# Designing a minibinder against a Rhodobacterales DUF2513 protein

The target is a putative DUF2513 protein from Rhodobacterales. Its binding site is made of loops, and the binder is a helical protein of 94 residues.

Target sequence: MAEMAMWGIDMRRDDELIRKYMFEMEDAPEWVVWFMPDEGDEEGEAKYYHLRLLADEGFLQETGPNGCNFRITNAGHDFIGMMRDEGLWKQMKIRASTVVPRYGLRLLFEVGNAIVRNRLAELGVPLD

Starting binder: SGEVEAAVKKYLAEFAEAFGKSMPGDPNVKAVLRGFEQKMERKMKEYRELEKKGEATEEAKQEAIRRVESAYERAKKNLLANGEQAKREALARQ

In silico complex, binder last:
């Protein structure tokens, strides 16, 4: 079990790194951020990989002709809003893992949307 | 004094010249210039930490300079390759 946690999760995608990098993107002084890892920088390569995963799912957009430029999309801002709510973020991870042990970014986001919708229903707001 | 600092300043200037003049005000160009500047600032900070510890040997200094140059060359090569690919794709759509 510990061997699986060290191997399967941290080799490709890590939820806390996703959260960290999206906060770094939102906290940046400019709305477009260039990131290219240095040669031999394993941490930087992991960061770039996660930025690419976020772009693949539409939470970031790679912009401009030169590559490695990223901006936050509208969906990305929604995702960040969920991530900054500590209770919601914890609930999202717990519920996603119950559905699929190795959930993807899309499922994690959709679980967050479902929780928010349920909160709206509890407040009497009509759901679509 | 500052051979590492001189290298950093040299490559910041060369990078700005190569990539800063083609589209002034373009958010993507600004991001590249700012991002490279931040990368160089981090490398300078790392070297100054070695000096603070008394570990800034001649070998460490030369390695810092090589890393600055490597970062510049890698960034330049990547940006040129990506720019050429985007140009080819735009022409293919016409």

The site spans target Pro29 to Glu39 and Thr63 to Asn69, which the binder faces with its second and third helices. Every structure and binding effect here is computed, not measured. Each round makes substitutions in the working design, the best binder so far, and is judged against it. Only improvements are carried forward.

## Round 1: Asn28Leu, Lys30Tyr, Lys43Arg

Problem: In helix 2, Asn28 hydrogen-bonds to target Thr63 and Asn69, Lys30 has no steady partner, and Lys43 forms a salt bridge with target Asp38. Are these substitutions good or bad for binding?

Solution: Bad, by prediction. Leu28 only grazes target Val32 and Asn69, Tyr30 lies against target Glu30, and Arg43 bridges target Asp38 and Asp41. Leucine's side chain cannot hydrogen-bond, which may matter, but no single change is isolated.

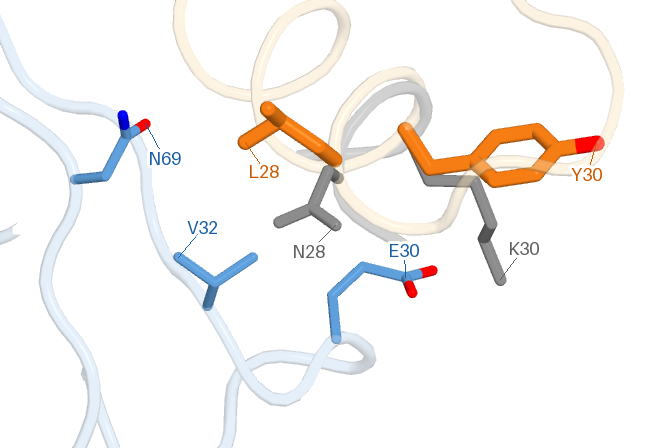
Asn28Leu and Lys30Tyr near target Glu30, Val32 and Asn69, with old side chains gray (laid onto the new pose), new ones orange and target residues blue. These views use one predicted model apiece and draw its polar contacts as dashes; a bond that most other predictions lack is treated as absent in the text.

## Round 2: Asn28Ser, Ala31Tyr

Problem: Asn28 bonds to target Thr63 and Asn69, while Ala31, a turn along helix 2, rests on target Val32 and Val33. Predict the consequence for target engagement.

Solution: Probably much weaker engagement. Ser28 finds no lasting partner. Tyr31 contacts target Glu30, Trp31 and Val32, and binder Pro27 leaves target Trp31. Serine may be too short, tyrosine too bulky, or both.

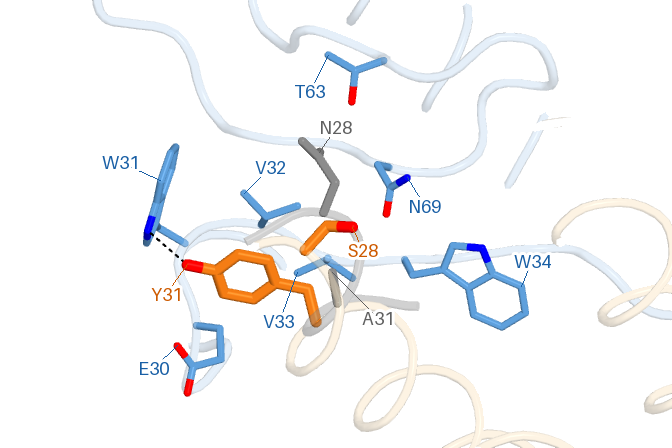
Ala31Tyr and Asn28Ser with target Glu30 to Trp34, Thr63 and Asn69.

## Round 3: Ala31Leu, Arg34Gln, Leu79Ala

Problem: Ala31 sits on target Val32 and Val33, Arg34 brushes target Pro29 and Glu30, and Leu79 in helix 3 meets target Asn66. Might this variant bind more poorly?

Solution: Yes, far poorer binding is expected. No reliable bound arrangement emerges, so contacts cannot explain the result. Crowding by Leu31 is one possibility.

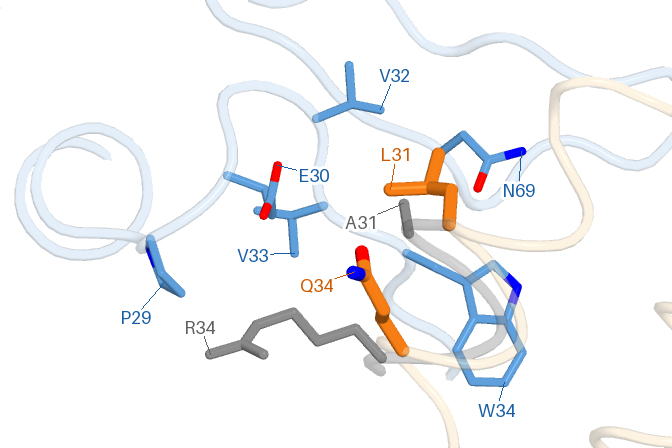
Ala31Leu and Arg34Gln with target Pro29, Glu30 and Val32 to Trp34.

## Round 4: Gly25Asp, Arg34Leu, Val68Met

Problem: Loop residue Gly25 and helix 3 residue Val68 make no steady target contact, and Arg34 skims target Pro29 and Glu30. Can I order this variant without worrying about losing binding?

Solution: Yes, binding is predicted to improve, and this becomes the working design. Leu34 settles against target Pro29 and Glu30, and binder Asn78 gains a hydrogen bond to target Trp34. Leucine plausibly suits the nonpolar proline ring, though Asp25 and Met68, still off the interface, may contribute.

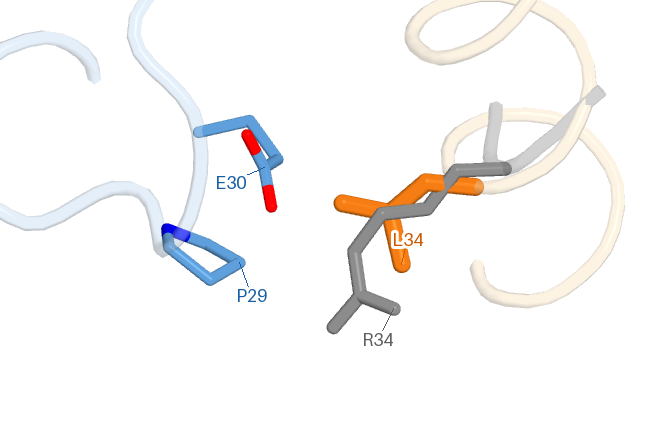
Arg34Leu beside target Pro29 and Glu30.

## Round 5: Asn28His, Ala31Tyr, Arg74His

Problem: Asn28 bonds to target Thr63, and Ala31 now touches target Val32, Val33 and Trp34. Arg74 in helix 3 lies along target Met36 and Glu39 and bonds to the backbone of Pro37. Good or bad for binding?

Solution: Very bad, in the model. His28 retains only target Asn69, His74 only Met36, and Tyr31 shifts toward target Glu30 and Trp31. Lost hydrogen bonds and added bulk are both likely costs.

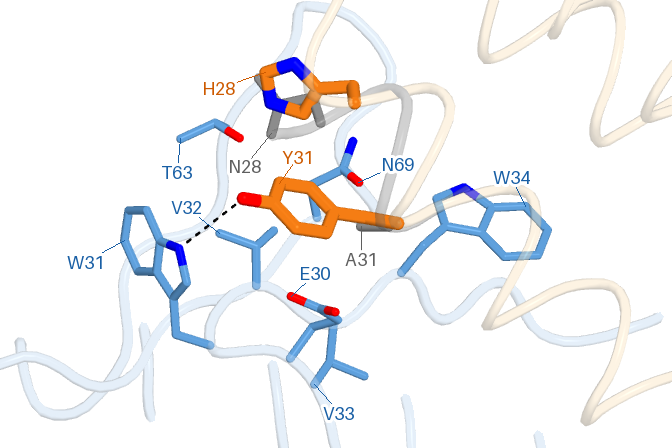
Ala31Tyr and Asn28His with target Glu30 to Trp34, Thr63 and Asn69.

## Round 6: Ala31Val

Problem: The methyl group of Ala31 nestles against target Val32, Val33 and Trp34. Predict the consequence of valine for engagement.

Solution: Probably much weaker engagement. Val31 keeps the same neighbors, but binder Pro27 loses target Trp31 and binder Asn28 loses target Thr63. Even this modest enlargement seems to wedge helix 2 out of place, which also fits the tyrosine and leucine variants.

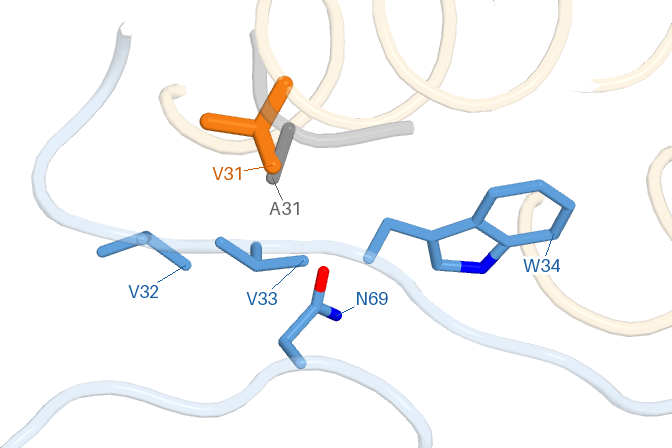
Ala31Val against target Val32, Val33, Trp34 and Asn69.

## Round 7: Asn28Gln

Problem: Asn28 bonds to target Thr63 and leans on Asn69. Might the glutamine variant bind more poorly?

Solution: No; predicted binding is similar, and Asn28 stays. Gln28 touches target Val32 and bonds to Asn69. The longer amide apparently trades one polar partner for another.

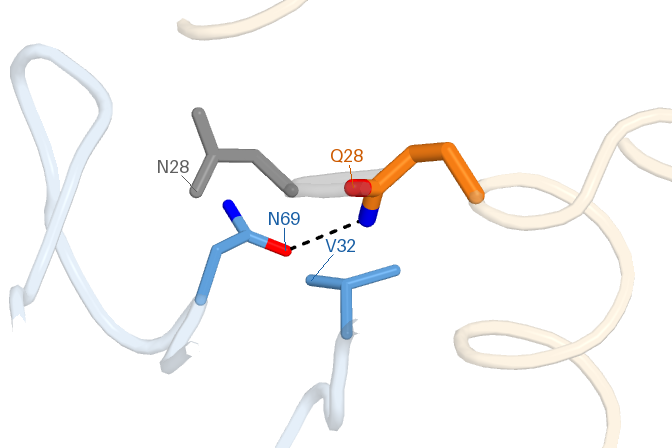
Asn28Gln near target Val32 and Asn69, with the old binder laid onto the new pose.

## Round 8: Ala31Val, Asn78Arg, Asn82Asp

Problem: Ala31 rests on target Val32 to Trp34. In helix 3, Asn78 bonds to target Trp34 and touches Met36, and Asn82 meets target Pro65. Is this variant safe to order?

Solution: No, modelled binding drops sharply. Arg78 and Asp82 both bond to target Asn66, but binder Pro27 and Asn28 lose the same partners as in round 6. Val31 could account for the drop, so the other substitutions are hard to judge.

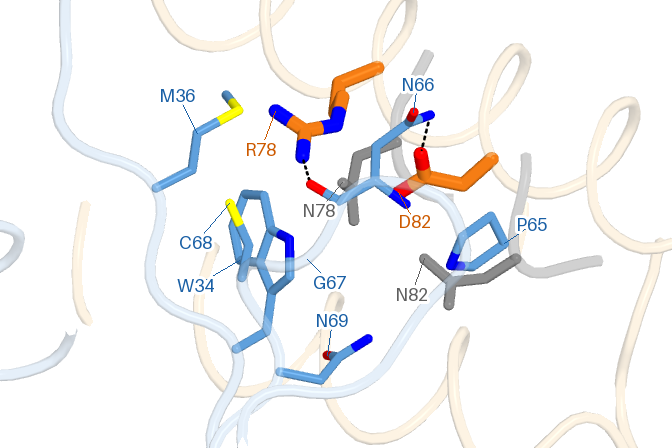
Asn78Arg and Asn82Asp with target Trp34, Met36 and Pro65 to Asn69.

## Round 9: Asn28Gln, Arg42Glu

Problem: Asn28 contacts target Thr63 and Asn69, while Arg42 in helix 2 has no steady partner. Good or bad for binding?

Solution: Very bad, as computed. Gln28 lies on target Trp31 and Val32 without hydrogen bonding, and Glu42 makes no lasting contact. Gln28 alone is tolerated, which points to the charge reversal. Arg42 reaches target Asp41 in several variants, so glutamate may be repelled there.

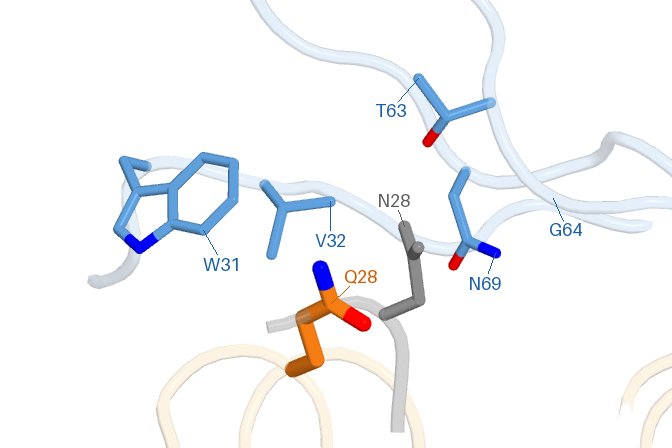
Asn28Gln with target Trp31, Val32, Thr63, Gly64 and Asn69.

## Round 10: Ala71Lys

Problem: Ala71 in helix 3 is just within reach of target Asp38. Predict the consequence of lysine for engagement.

Solution: Probably much weaker engagement. Lys71 forms a salt bridge with target Asp38, but contacts between binder Asn78 and target Met36, and binder Asn28 and target Thr63, loosen. Fitting in the long side chain may disturb the wider interface.

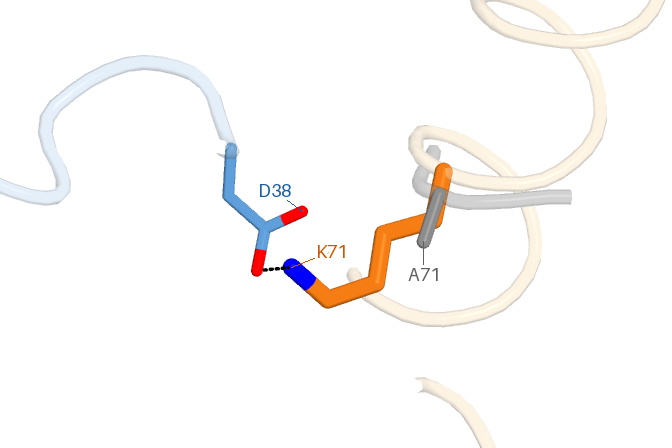
Ala71Lys beside target Asp38.

## Round 11: Arg42Lys, Asn78Phe

Problem: Arg42 has no regular partner, and Asn78 bonds to target Trp34 and touches Met36. Might this variant bind more poorly?

Solution: No; similar binding is expected, so the working design stands. Lys42 stays positive and grazes target Asp41. Phe78 covers target Met36, Gly67 and Cys68, and this packing may offset the lost hydrogen bond.

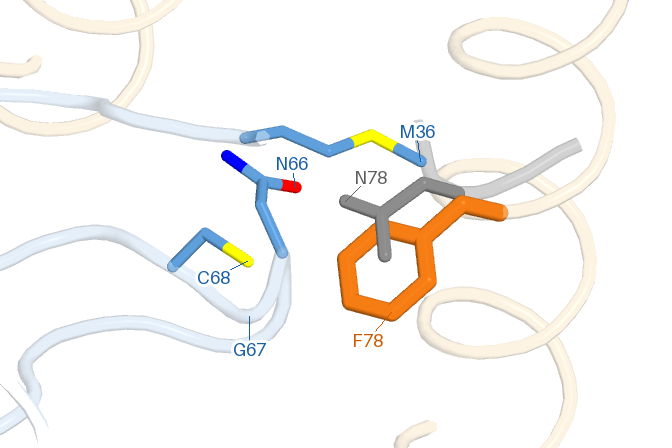
Asn78Phe with target Met36 and Asn66 to Cys68, the old binder laid onto the new pose.

## Round 12: Lys43Arg

Problem: Lys43 pairs with target Asp38. Can I order the arginine variant without risking binding?

Solution: No, predicted binding falls steeply. Arg43 keeps the salt bridge, binder Arg42 gains bridges to target Asp38 and Asp41, and binder Asn82 leaves target Pro65. These contacts do not explain so large a loss, but Arg43 also appears in the weaker variant of round 1.

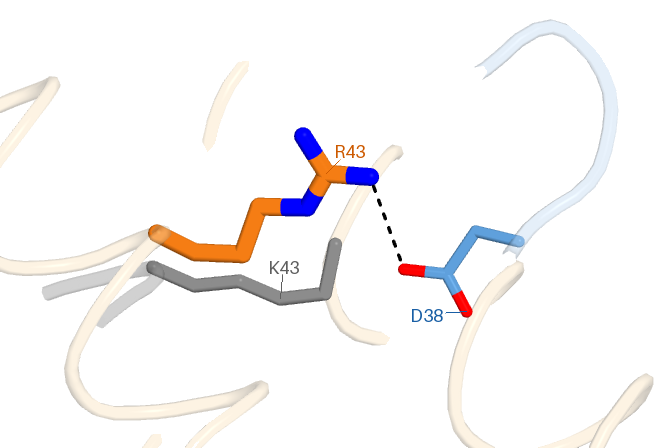
Lys43Arg beside target Asp38.

## Round 13: Ala71Asn, Asn78Gln

Problem: Ala71 brushes target Asp38, and Asn78 contacts target Trp34 and Met36. Good or bad for binding?

Solution: Neither, by prediction, so neither substitution is kept. Asn71 bonds to target Asp38. Gln78 lies against target Trp34 and bonds to the backbone of Pro65 and Gly67. Position 71 seems to accommodate a short amide more readily than lysine, at least alongside Gln78.

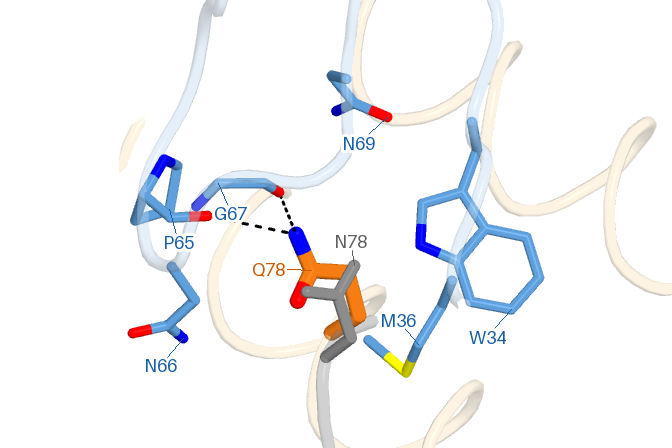
Asn78Gln with target Trp34, Met36, Pro65, Asn66 and Gly67.

## Round 14: Ala31Leu, Arg74Lys

Problem: Ala31 sits on target Val32 to Trp34, and Arg74 contacts target Met36, Pro37 and Glu39. Predict the consequence for engagement.

Solution: Probably much weaker engagement. As with the earlier Leu31 variant, the binder finds no dependable placement. Crowding at position 31 is a likely cause, leaving the effect of Lys74 unknown.

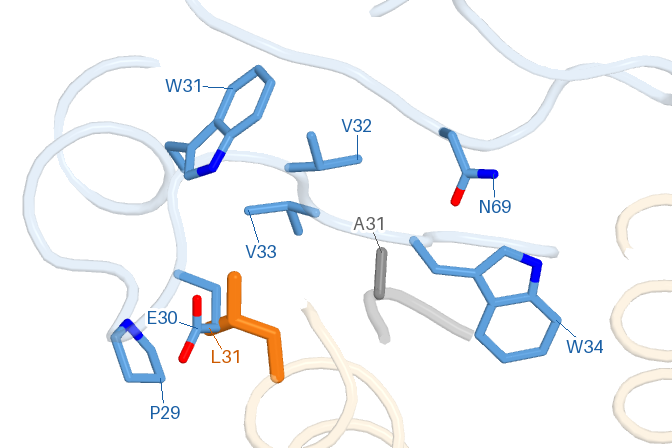
Ala31Leu laid onto the earlier design's pose, with target Pro29 to Trp34.

## Round 15: Ala6Arg, Asn78Asp

Problem: Ala6 in helix 1 has no steady target contact, while Asn78 bonds to target Trp34 and touches Met36. Might this variant bind more poorly?

Solution: No; it is predicted to bind better and becomes the working design. Asp78 packs against and bonds to both target Trp34 and Asn66. Its carboxylate can accept hydrogen bonds from the indole and the amide, plausibly linking the two loops. Arg6 stays off the interface, though an indirect contribution is possible.

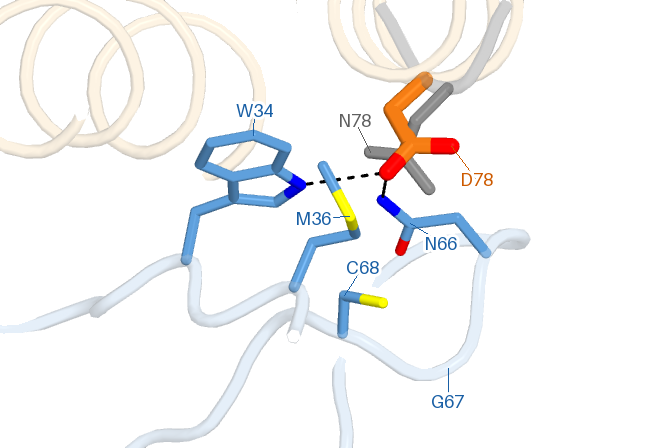
Asn78Asp with target Trp34, Met36 and Asn66 to Cys68.

## Round 16: Val8Lys, Asn28Asp, Asp78Glu

Problem: Val8 in helix 1 is off the interface, Asn28 bonds to target Thr63 and Asn69, and Asp78 bonds to target Trp34 and Asn66. Can I order this variant without losing binding?

Solution: No, a large loss is expected. Asp28 keeps its polar partners, but Glu78 touches only target Met36, perhaps too long for aspartate's bonds. The new charge at position 28 could also hurt, as could Lys8 by disturbing the fold.

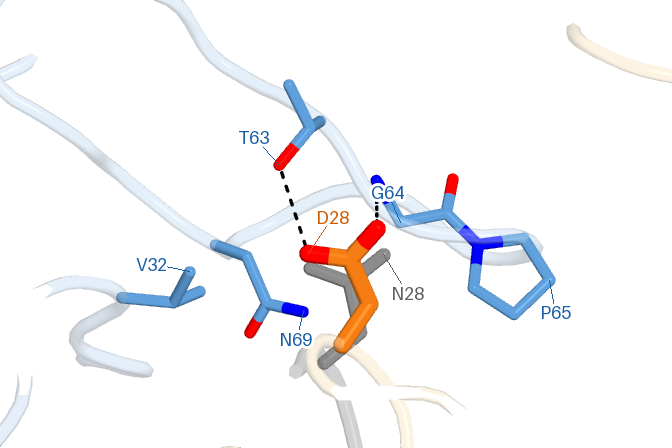
Asn28Asp with target Val32, Thr63 to Pro65 and Asn69.

## Round 17: Lys39Asn, Ala81Pro, Gln85Val

Problem: Lys39 in helix 2 bonds to the backbone of target Met36 and pairs with Asp38. In helix 3, Ala81 grazes target Pro65 and Gln85 lies on target Gly64 and Pro65. Good or bad for binding?

Solution: Very bad, in the prediction. Val85 spreads over target Thr63, Gly64, Asn66 and Gly67, but Asn39 hardly reaches the target. The lost lysine bonds may be responsible, and Pro81, still grazing target Pro65, could distort its helix.

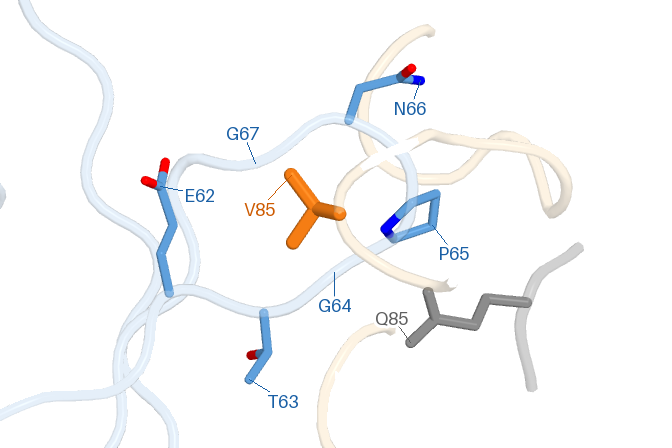
Gln85Val with target Glu62 to Gly67, the old binder laid onto the new pose.

## Round 18: Glu41Asp

Problem: Binder Glu41 in helix 2 has no steady target contact. Predict the consequence of shortening it to aspartate.

Solution: Probably stronger engagement, and the substitution is kept. Binder Asp41 has no steady partner either. Binder Asn28 gains backbone hydrogen bonds with target Thr63 and Asn69, and binder Lys39 regains target Trp34. Any benefit appears indirect, and the contacts do not reveal its cause.

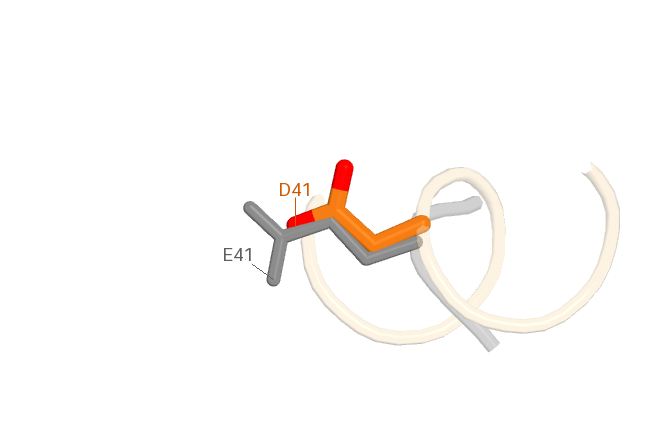
Glu41Asp, with no target residue close enough to be drawn.

## The resulting design

The best design carries Ala6Arg, Gly25Asp, Arg34Leu, Glu41Asp, Val68Met and Asn78Asp. It is predicted to bind far better than the starting binder, with a confidently modelled interface.

Final binder: SGEVERAVKKYLAEFAEAFGKSMPDDPNVKAVLLGFEQKMDRKMKEYRELEKKGEATEEAKQEAIRRMESAYERAKKDLLANGEQAKREALARQ

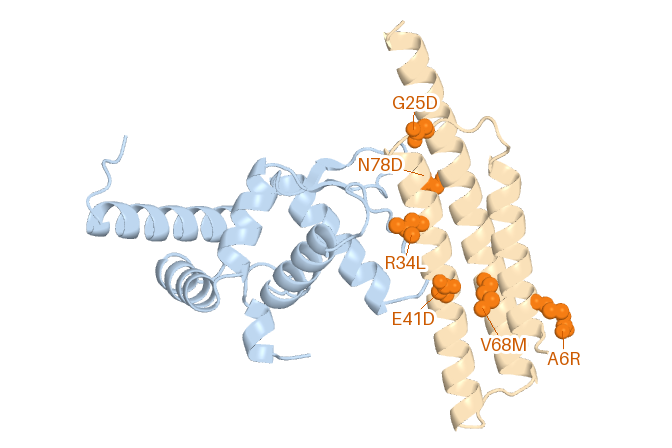
The whole final complex, with the target pale blue, the binder pale orange and side chains that differ from the start as orange spheres.

## What this target wants

The predictions favor a close nonpolar fit along helix 2. Binder Pro27, Ala31, Val32 and Leu34 cover the target stretch from Pro29 to Trp34, with Ala75 adding to the packing on Trp34. Position 31 needs to stay small, since every variant enlarging it is predicted to bind much more weakly.

Polar groups surround this patch. Binder position 28 favors a neutral amide facing target Thr63 and Asn69. Position 78 does best with aspartate between target Trp34 and Asn66, although variants with glutamine or phenylalanine match asparagine. Binder Ala81, Asn82 and Gln85 meet the target loop from Thr63 to Pro65.

Near the acidic target Asp38 and Glu39, the predictions favor retaining binder Lys39, Lys43 and Arg74, with a positive residue at 42, though only Lys43 is tested alone. They disfavor glutamate at 42, arginine at 43 and lysine at 71: an extra salt bridge is no guarantee of better predicted binding.